# Nanobody substitutions against Mini-ribonuclease 3

The target, Mini-ribonuclease 3 from Bacillota: MAEFREEILRYFPQEKADIRSYSPLPLAFLGDAVYSLIIRTAVVSRGNRQAAKLHNETKRLVSAKAQAMVGDAIQEILEPEEARIYKRGLNSNPYHHAKNQLLSDYLKATALETLCGYLYLQDQNERLLGLIREGMERAGLVD

The starting binder, a nanobody: QVQLQESGGGLVQPGGSLRLSCAASGTDSRLFFMGWYRQAPGKERELVASISSLGRTKYAESVEGRFTISRDNVKNTLYLQMNSLKPEDTAMYYCRDNIRLSWGQGTQVTVSS

The two are predicted to dock like this:
Amino acid sequence: MAEFREEILRYFPQEKADIRSYSPLPLAFLGDAVYSLIIRTAVVSRGNRQAAKLHNETKRLVSAKAQAMVGDAIQEILEPEEARIYKRGLNSNPYHHAKNQLLSDYLKATALETLCGYLYLQDQNERLLGLIREGMERAGLVD
Amino acid sequence: QVQLQESGGGLVQPGGSLRLSCAASGTDSRLFFMGWYRQAPGKERELVASISSLGRTKYAESVEGRFTISRDNVKNTLYLQMNSLKPEDTAMYYCRDNIRLSWGQGTQVTVSS
């Protein structure tokens, strides 16, 4: 069964690139969307609810603070390569962050998104989903 | 956390069969992405079989067609049915939670005439 990434690239073909050579910020760019897709899928699937309720729950779970908490919660269950990828994202040189968030939360959120982008592009979707679910559970963001 | 306990290993003749079990317990014993691994003396631990949350399976080439991974989500138990066993299957077999990176203690399988 083809992964969603593979299907996307069948319709939007691109020249081959070595994903392992990507720098952290491009990976985080994609990982932001990937993490948000996971959360929005879970939130919207709770039922046909008012848009304001969907937005409020989603906003809380995709915030830099929430992502930082998830990232902290999964550290001891990262494979060595995943820990290295997370650390590269954590050590990235950000130019901007939202004025209403802590710099440490922003850096950790970027690190988590870097890891998400990496795992998605590697078609490691079971690992990705498992890590996010476990992290959210340990962080008290889901039951 | 999850705690994993393997059982079902033993001594068997070539061509024989064994069924390994891995019982999960603890505060969250749900089985999502699981695997069986083995380690022969003097070798590195290797993947034997894995099973995804949706039941998709993967097998090492050396065991495909002979081994079957399965799980019972009601009992939170992972299984490895091993048929047509060969001496090269002799190893310590380990159950792993591939999300939490938790290992069982292992169960010895010895295939010898």

The site combines a helical stretch of the target (Glu126, Arg127, Gly130, Leu131, Arg133, Glu134, Glu137 and Arg138) with its loop residues Met1, Glu3, Ile77, Leu78 and Glu79. Numbering runs sequentially along each chain and follows no antibody scheme.

All structures and outcomes here are computed: each verdict comes from scoring a predicted interface, with nothing measured in a laboratory. Every variant is built on and compared with the working design, the best binder up to that point.

## Variant 1

Q: In the binder's CDR1, Phe32 only grazes target Glu126. What comes of changing phenylalanine 32 to histidine?

A: The score is about level, and the working design keeps Phe32. His32 makes no lasting contact with the target, so the substitution probably trades one nearly idle ring for another.

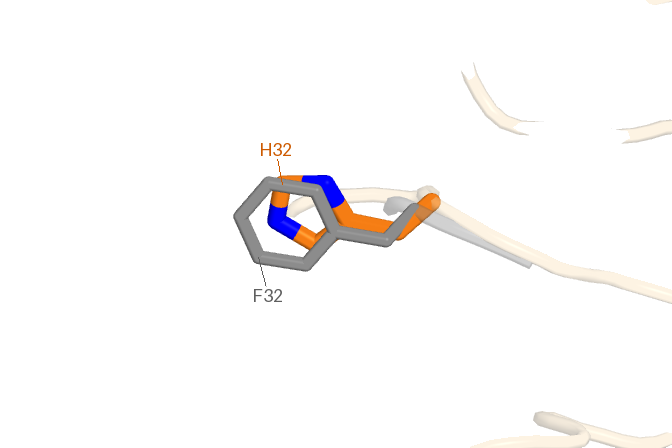
Phenylalanine 32 to histidine, with the old side chain gray and the new one orange; target residues, blue in these close-ups, are too distant to appear here. Each close-up shows one of several predicted models, with close polar atoms joined by dashes; the text goes by what most predictions agree on, which may be fewer bonds.

## Variant 2

Q: Binder Arg30, in CDR1, forms a salt bridge with target Glu137 near target Arg133, while Leu101, in CDR3, rests against target Ile77, Leu78 and Glu79. How do arginine 30 to alanine and leucine 101 to lysine fare together?

A: The pair is far inferior by the score and is discarded. The binder can no longer be placed reliably. Losing a salt bridge and putting a charge against hydrophobic residues could each be costly, but this variant cannot separate the two.

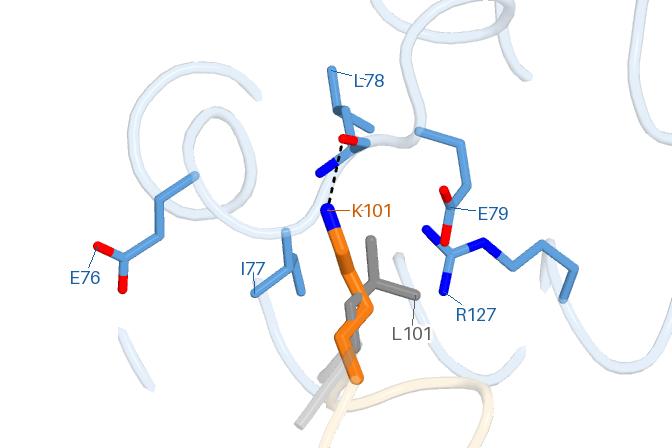
Leucine 101 to lysine, with target Glu76, Ile77, Leu78, Glu79 and Arg127.

## Variant 3

Q: Leu54, in the binder's CDR2, brushes target Glu126. What is the effect of leucine 54 to proline?

A: By the score, little changes, and Leu54 stays. Pro54 touches Glu126 just as lightly, while neighbouring binder Ser53 loses a hydrogen bond to that glutamate. This suggests that neither that bond nor the leucine side chain contributes much.

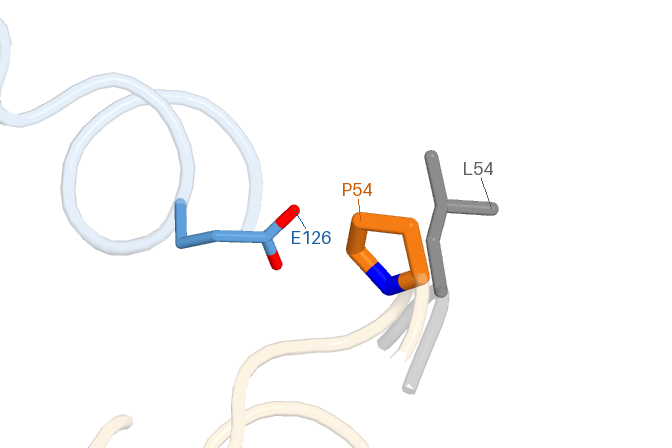
Leucine 54 to proline, beside target Glu126.

## Variant 4

Q: Binder Leu101 lies across the target loop of Ile77, Leu78 and Glu79. How does leucine 101 to isoleucine compare?

A: Isoleucine is inferior by the score, so leucine remains. Ile101 packs against Ile77 alone. The two side chains are equal in size and similarly hydrophobic, which points to shape: branching closer to the backbone seems to cover less of the loop.

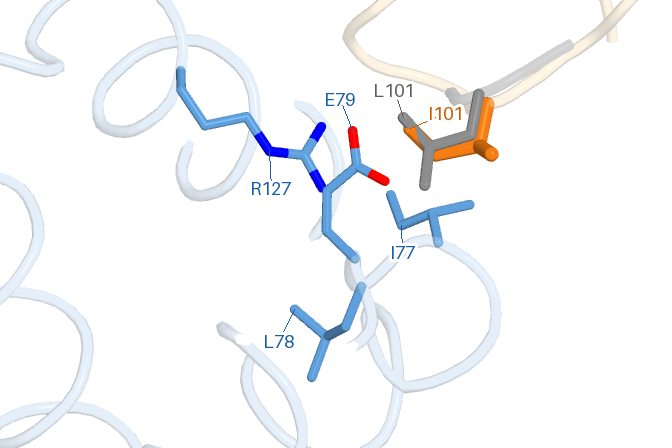
Leucine 101 to isoleucine, with target Ile77, Leu78, Glu79 and Arg127.

## Variant 5

Q: In CDR3, binder Ile99 makes a backbone hydrogen bond to target Arg127 and sits against target Gly130. What follows from isoleucine 99 to phenylalanine?

A: The result is far inferior by the score, and Ile99 is retained. The prediction gives no dependable arrangement from which to read contacts. Glycine leaves a shallow hollow on a helix surface, and this one may fit isoleucine but not a larger, rigid ring.

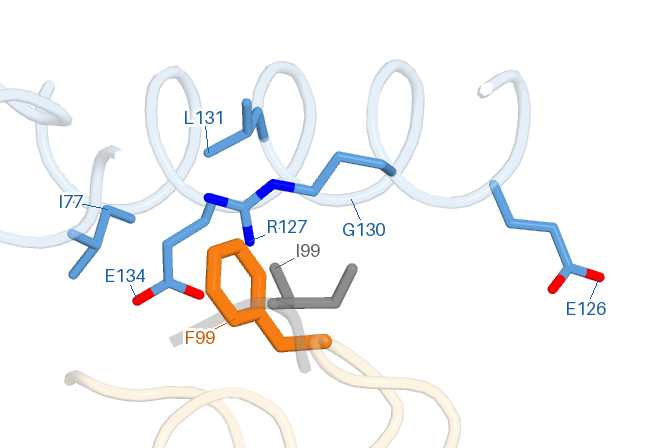
Isoleucine 99 to phenylalanine, among target Ile77, Glu126, Arg127, Gly130, Leu131 and Glu134.

## Variant 6

Q: Binder Phe32 still has only its glancing contact with target Glu126. What does phenylalanine 32 to arginine do?

A: This variant is superior by the score and becomes the working design. Arg32 forms salt bridges with target Glu134 and Glu137, although it also approaches the positive target Arg133. A long, positively charged side chain apparently reaches acidic partners that neither phenylalanine nor histidine engages, and the attraction seems to outweigh the repulsion.

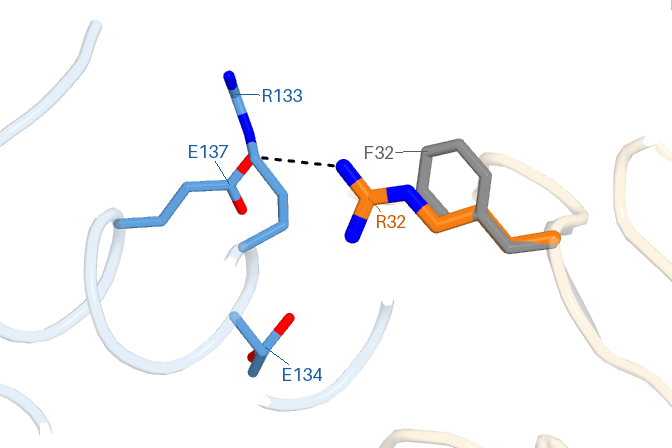
Phenylalanine 32 to arginine, with target Arg133, Glu134 and Glu137.

## Variant 7

Q: Binder Arg30 also pairs with target Glu137 and lies near the like charge of target Arg133. How does arginine 30 to histidine fare?

A: By the score it is inferior, and Arg30 stays. His30 holds no consistent contact with the target. Shorter and mostly uncharged, histidine probably cannot sustain the salt bridge, which appears useful even with binder Arg32 reaching the same glutamate.

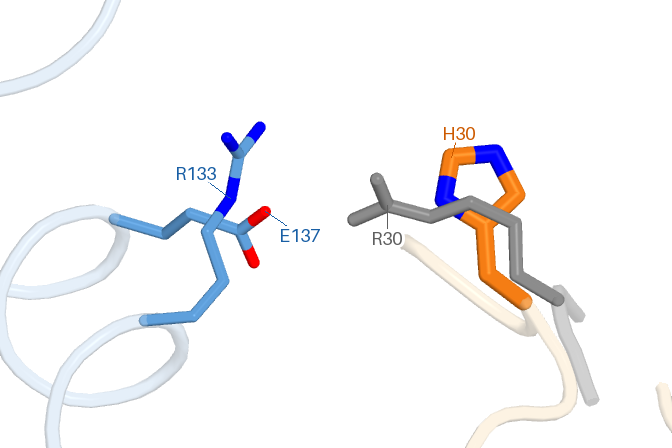
Arginine 30 to histidine, near target Arg133 and Glu137.

## Variant 8

Q: Arg96, at the start of the binder's CDR3, makes a salt bridge with target Glu79. What happens with arginine 96 to proline?

A: Proline proves far inferior by the score and is not adopted. The binder's position on the target becomes uncertain. The missing positive charge is a likely cause, and proline may also distort the backbone that leads into CDR3.

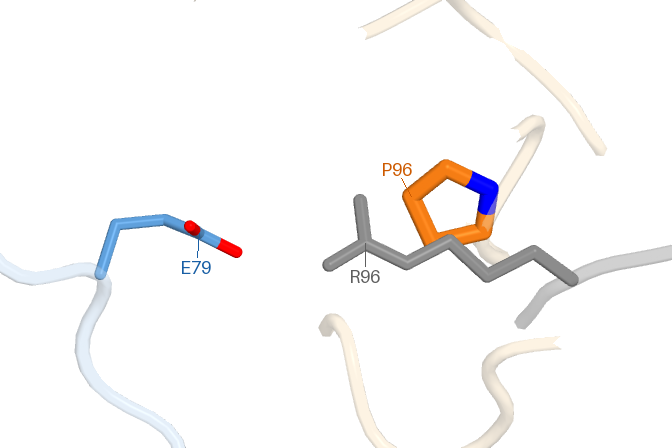
Arginine 96 to proline, with target Glu79.

## Variant 9

Q: In CDR2, binder Ser52 sits directly against target Glu126. What is the result of serine 52 to aspartate?

A: The variant is far inferior by the score, leaving the working design unchanged. No trustworthy model of the complex emerges. Aspartate plausibly crowds a tight spot, while also bringing a negative charge up to the glutamate.

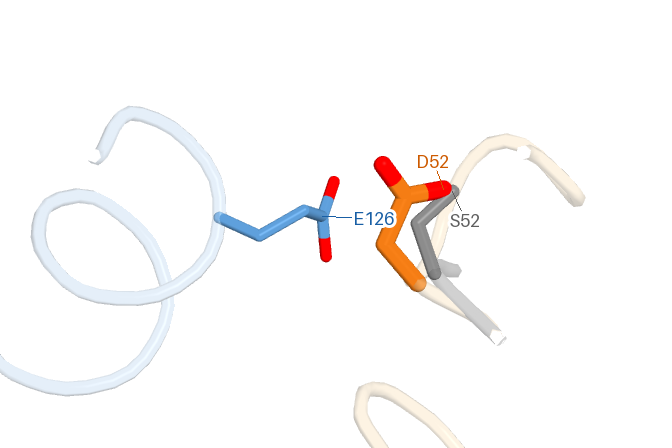
Serine 52 to aspartate beside target Glu126, with the variant laid onto the earlier design's pose.

## Variant 10

Q: The ring of binder Phe33, in CDR1, lies against target Glu126 and Arg127. How does phenylalanine 33 to arginine compare?

A: Arginine is far inferior by the score, so Phe33 remains. The prediction fails to settle on a placement. Although arginine could in principle pair with Glu126, this position seems to need a flat, nonpolar surface against the hydrocarbon portions of the two target residues.

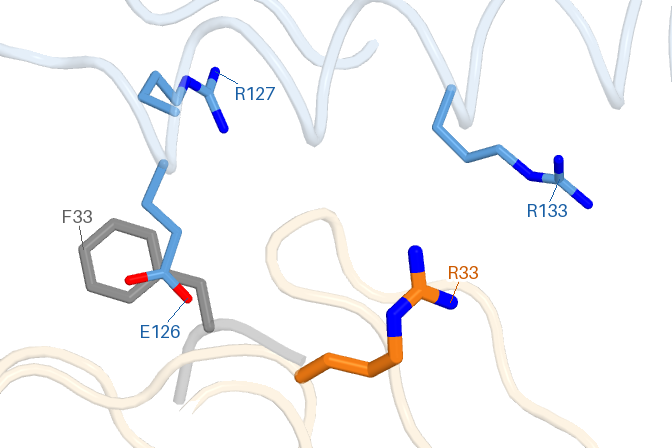
Phenylalanine 33 to arginine, with target Glu126, Arg127 and Arg133.

## Variant 11

Q: Binder Ser52 still rests against target Glu126. What comes of serine 52 to glycine?

A: Glycine is superior by the score and joins Arg32 in the working design. Gly52 has only faint contact with Glu126. Nearby, binder Arg56, the salt-bridge partner of target Glu3, gains a hydrogen bond to the backbone of target Met1. Removing the side chain may relieve crowding or free the backbone, letting CDR2 settle more comfortably.

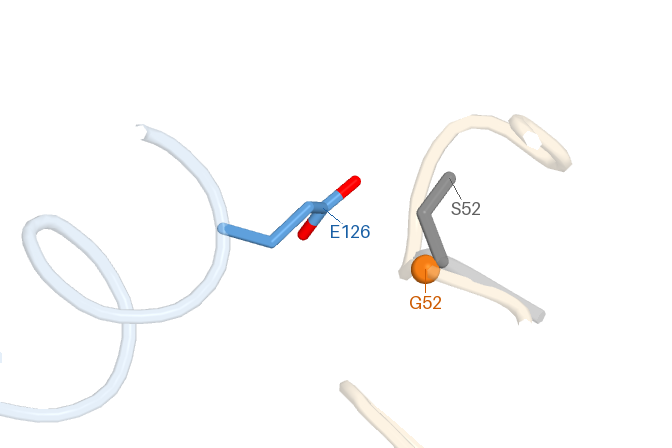
Serine 52 to glycine, next to target Glu126.

## Variant 12

Q: Binder Ser53, in CDR2, makes a backbone hydrogen bond to target Glu126. In CDR3, Arg100 packs and forms a salt bridge with target Glu134, close to target Arg138. What do serine 53 to asparagine and arginine 100 to lysine do together?

A: The combination is superior by the score, and both substitutions are carried forward. Asn53 keeps the backbone bond. Lys100 still lies against Glu134, but loses both the salt bridge and the close approach to Arg138. Binder Arg32 is also no longer near target Arg133. Less repulsion between positive charges could explain the gain, though neither substitution can be credited alone.

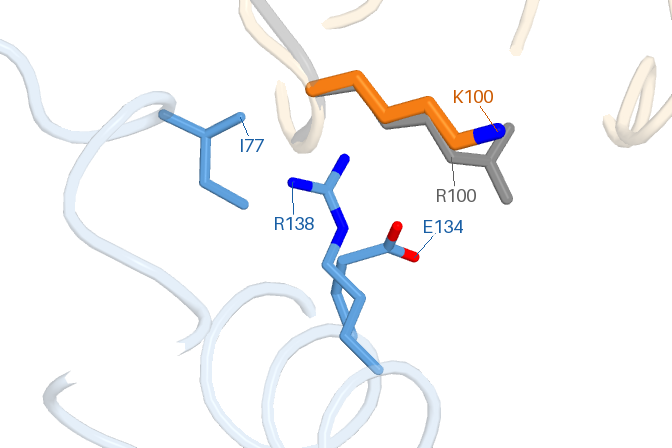
Arginine 100 to lysine, with target Ile77, Glu134 and Arg138.

## Variant 13

Q: Binder Arg96 continues to pair with target Glu79. What is the effect of arginine 96 to histidine?

A: By the score, histidine is far inferior, and Arg96 is kept. His96 finds no stable partner on the target. Because histidine lacks proline's backbone restrictions and still fares badly, the lost salt bridge is the simplest explanation for both results.

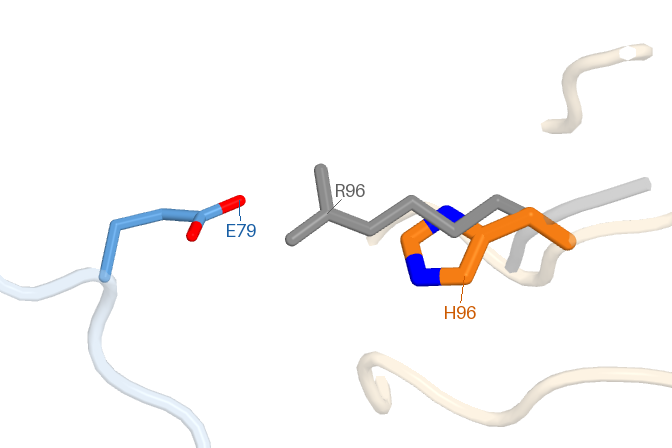
Arginine 96 to histidine, near target Glu79.

## Variant 14

Q: Binder Phe33 covers target Glu126 and Arg127. What follows from phenylalanine 33 to aspartate?

A: The substitution is far inferior by the score and is dropped. The modelled complex is too uncertain to yield contacts. With charges of both signs faring poorly here, the loss of the ring's packing is the likely common cause.

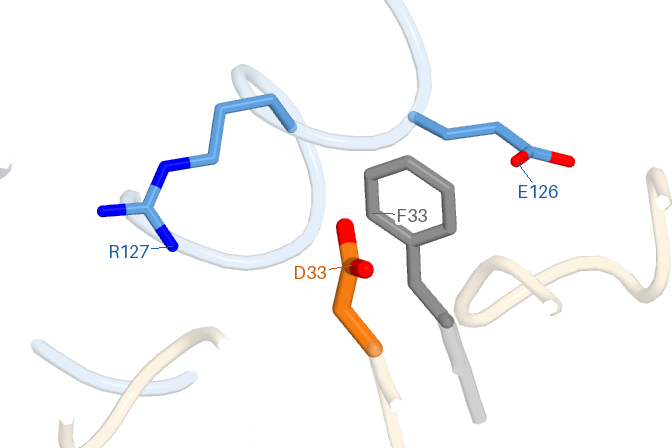
Phenylalanine 33 to aspartate, with target Glu126 and Arg127.

## Variant 15

Q: Binder Phe33 presses on target Glu126 and Arg127, and binder Gly52 just skims the same glutamate. How do phenylalanine 33 to lysine and glycine 52 to glutamate fare as a pair?

A: Together they are far inferior by the score, and neither is kept. No convincing placement is predicted. Each echoes an earlier unfavorable change, a charge replacing the ring or an acid beside Glu126, so either or both could be responsible.

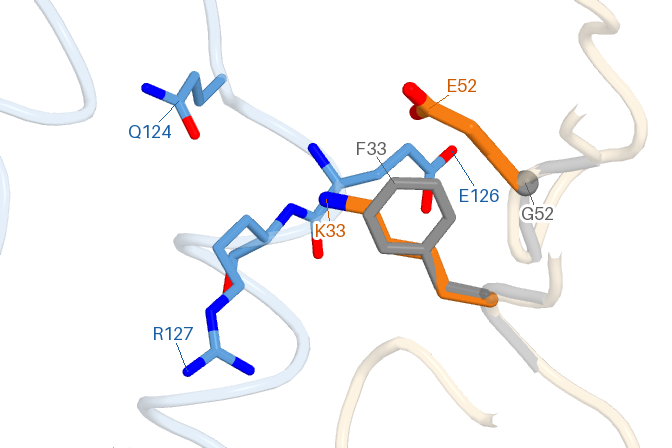
Phenylalanine 33 to lysine and glycine 52 to glutamate, laid onto the earlier design's pose, with target Gln124, Glu126 and Arg127.

## Variant 16

Q: Binder Leu101 now contacts target Arg127 as well as Ile77, Leu78 and Glu79. What does leucine 101 to phenylalanine do?

A: It yields a design far inferior by the score, so Leu101 stays. How the variant would sit on the target is unclear. The ring may be too bulky for this spot; taken with isoleucine, it suggests that a hydrophobic side chain here must also match leucine's shape.

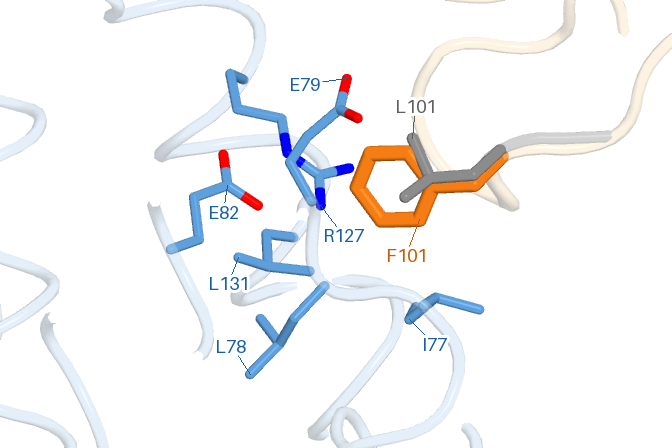
Leucine 101 to phenylalanine, laid onto the earlier design's pose, with target Ile77, Leu78, Glu79, Glu82, Arg127 and Leu131.

## Variant 17

Q: Binder Gly52 makes only marginal contact with target Glu126. How does glycine 52 to tyrosine compare?

A: Tyrosine is far inferior by the score, and the working design keeps Gly52. Tyr52 does pack against Glu126, so the contacts alone do not explain the drop. The preference for glycine over serine, and for small residues over larger ones, suggests that CDR2 needs room or flexibility here.

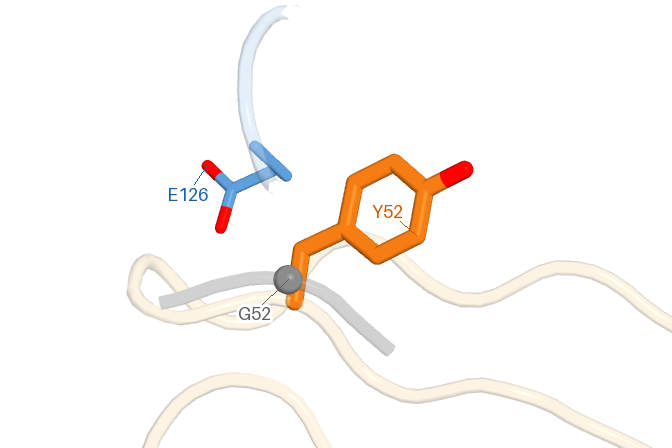
Glycine 52 to tyrosine, beside target Glu126.

## The best design and what the target favors

The best design overall is variant 12: QVQLQESGGGLVQPGGSLRLSCAASGTDSRLRFMGWYRQAPGKERELVASIGNLGRTKYAESVEGRFTISRDNVKNTLYLQMNSLKPEDTAMYYCRDNIKLSWGQGTQVTVSS

It carries phenylalanine 32 to arginine, serine 52 to glycine, serine 53 to asparagine and arginine 100 to lysine. By the score it is far superior to the starting nanobody, and its interface is predicted with confidence.

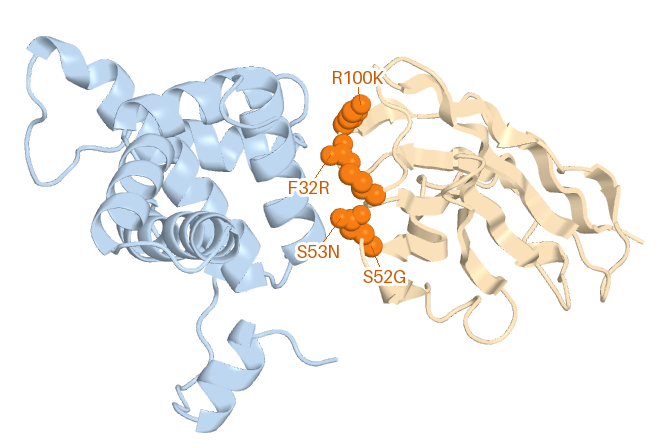
The whole final complex, with the target pale blue, the binder pale orange and the side chains that differ from the start as orange spheres.

The predictions favor a closely fitted nonpolar core on the binder: Phe33 against target Glu126 and Arg127, Ile99 over target Gly130, and Leu101 across target Ile77, Leu78 and Glu79. Backbone hydrogen bonds accompany this packing, from binder Asn53 to target Glu126 and from binder Asn98 and Ile99 to target Arg127.

Around the core, they favor long, positive binder side chains that reach target glutamates. In the best design, Arg96 pairs with Glu79, Arg30 with Glu137 and Arg32 with Glu134. Arg56 pairs with Glu3, though no variant tests it. Glycine is the preferred residue among those tried at binder position 52, while Asn53 and Lys100 are supported only as a pair.

The changes to avoid in the binder, according to the predictions, are a charge at 33, an acidic or bulky residue at 52, phenylalanine at 99 or 101, different branching at 101, and shorter, uncharged replacements for the arginines at 30 and especially 96.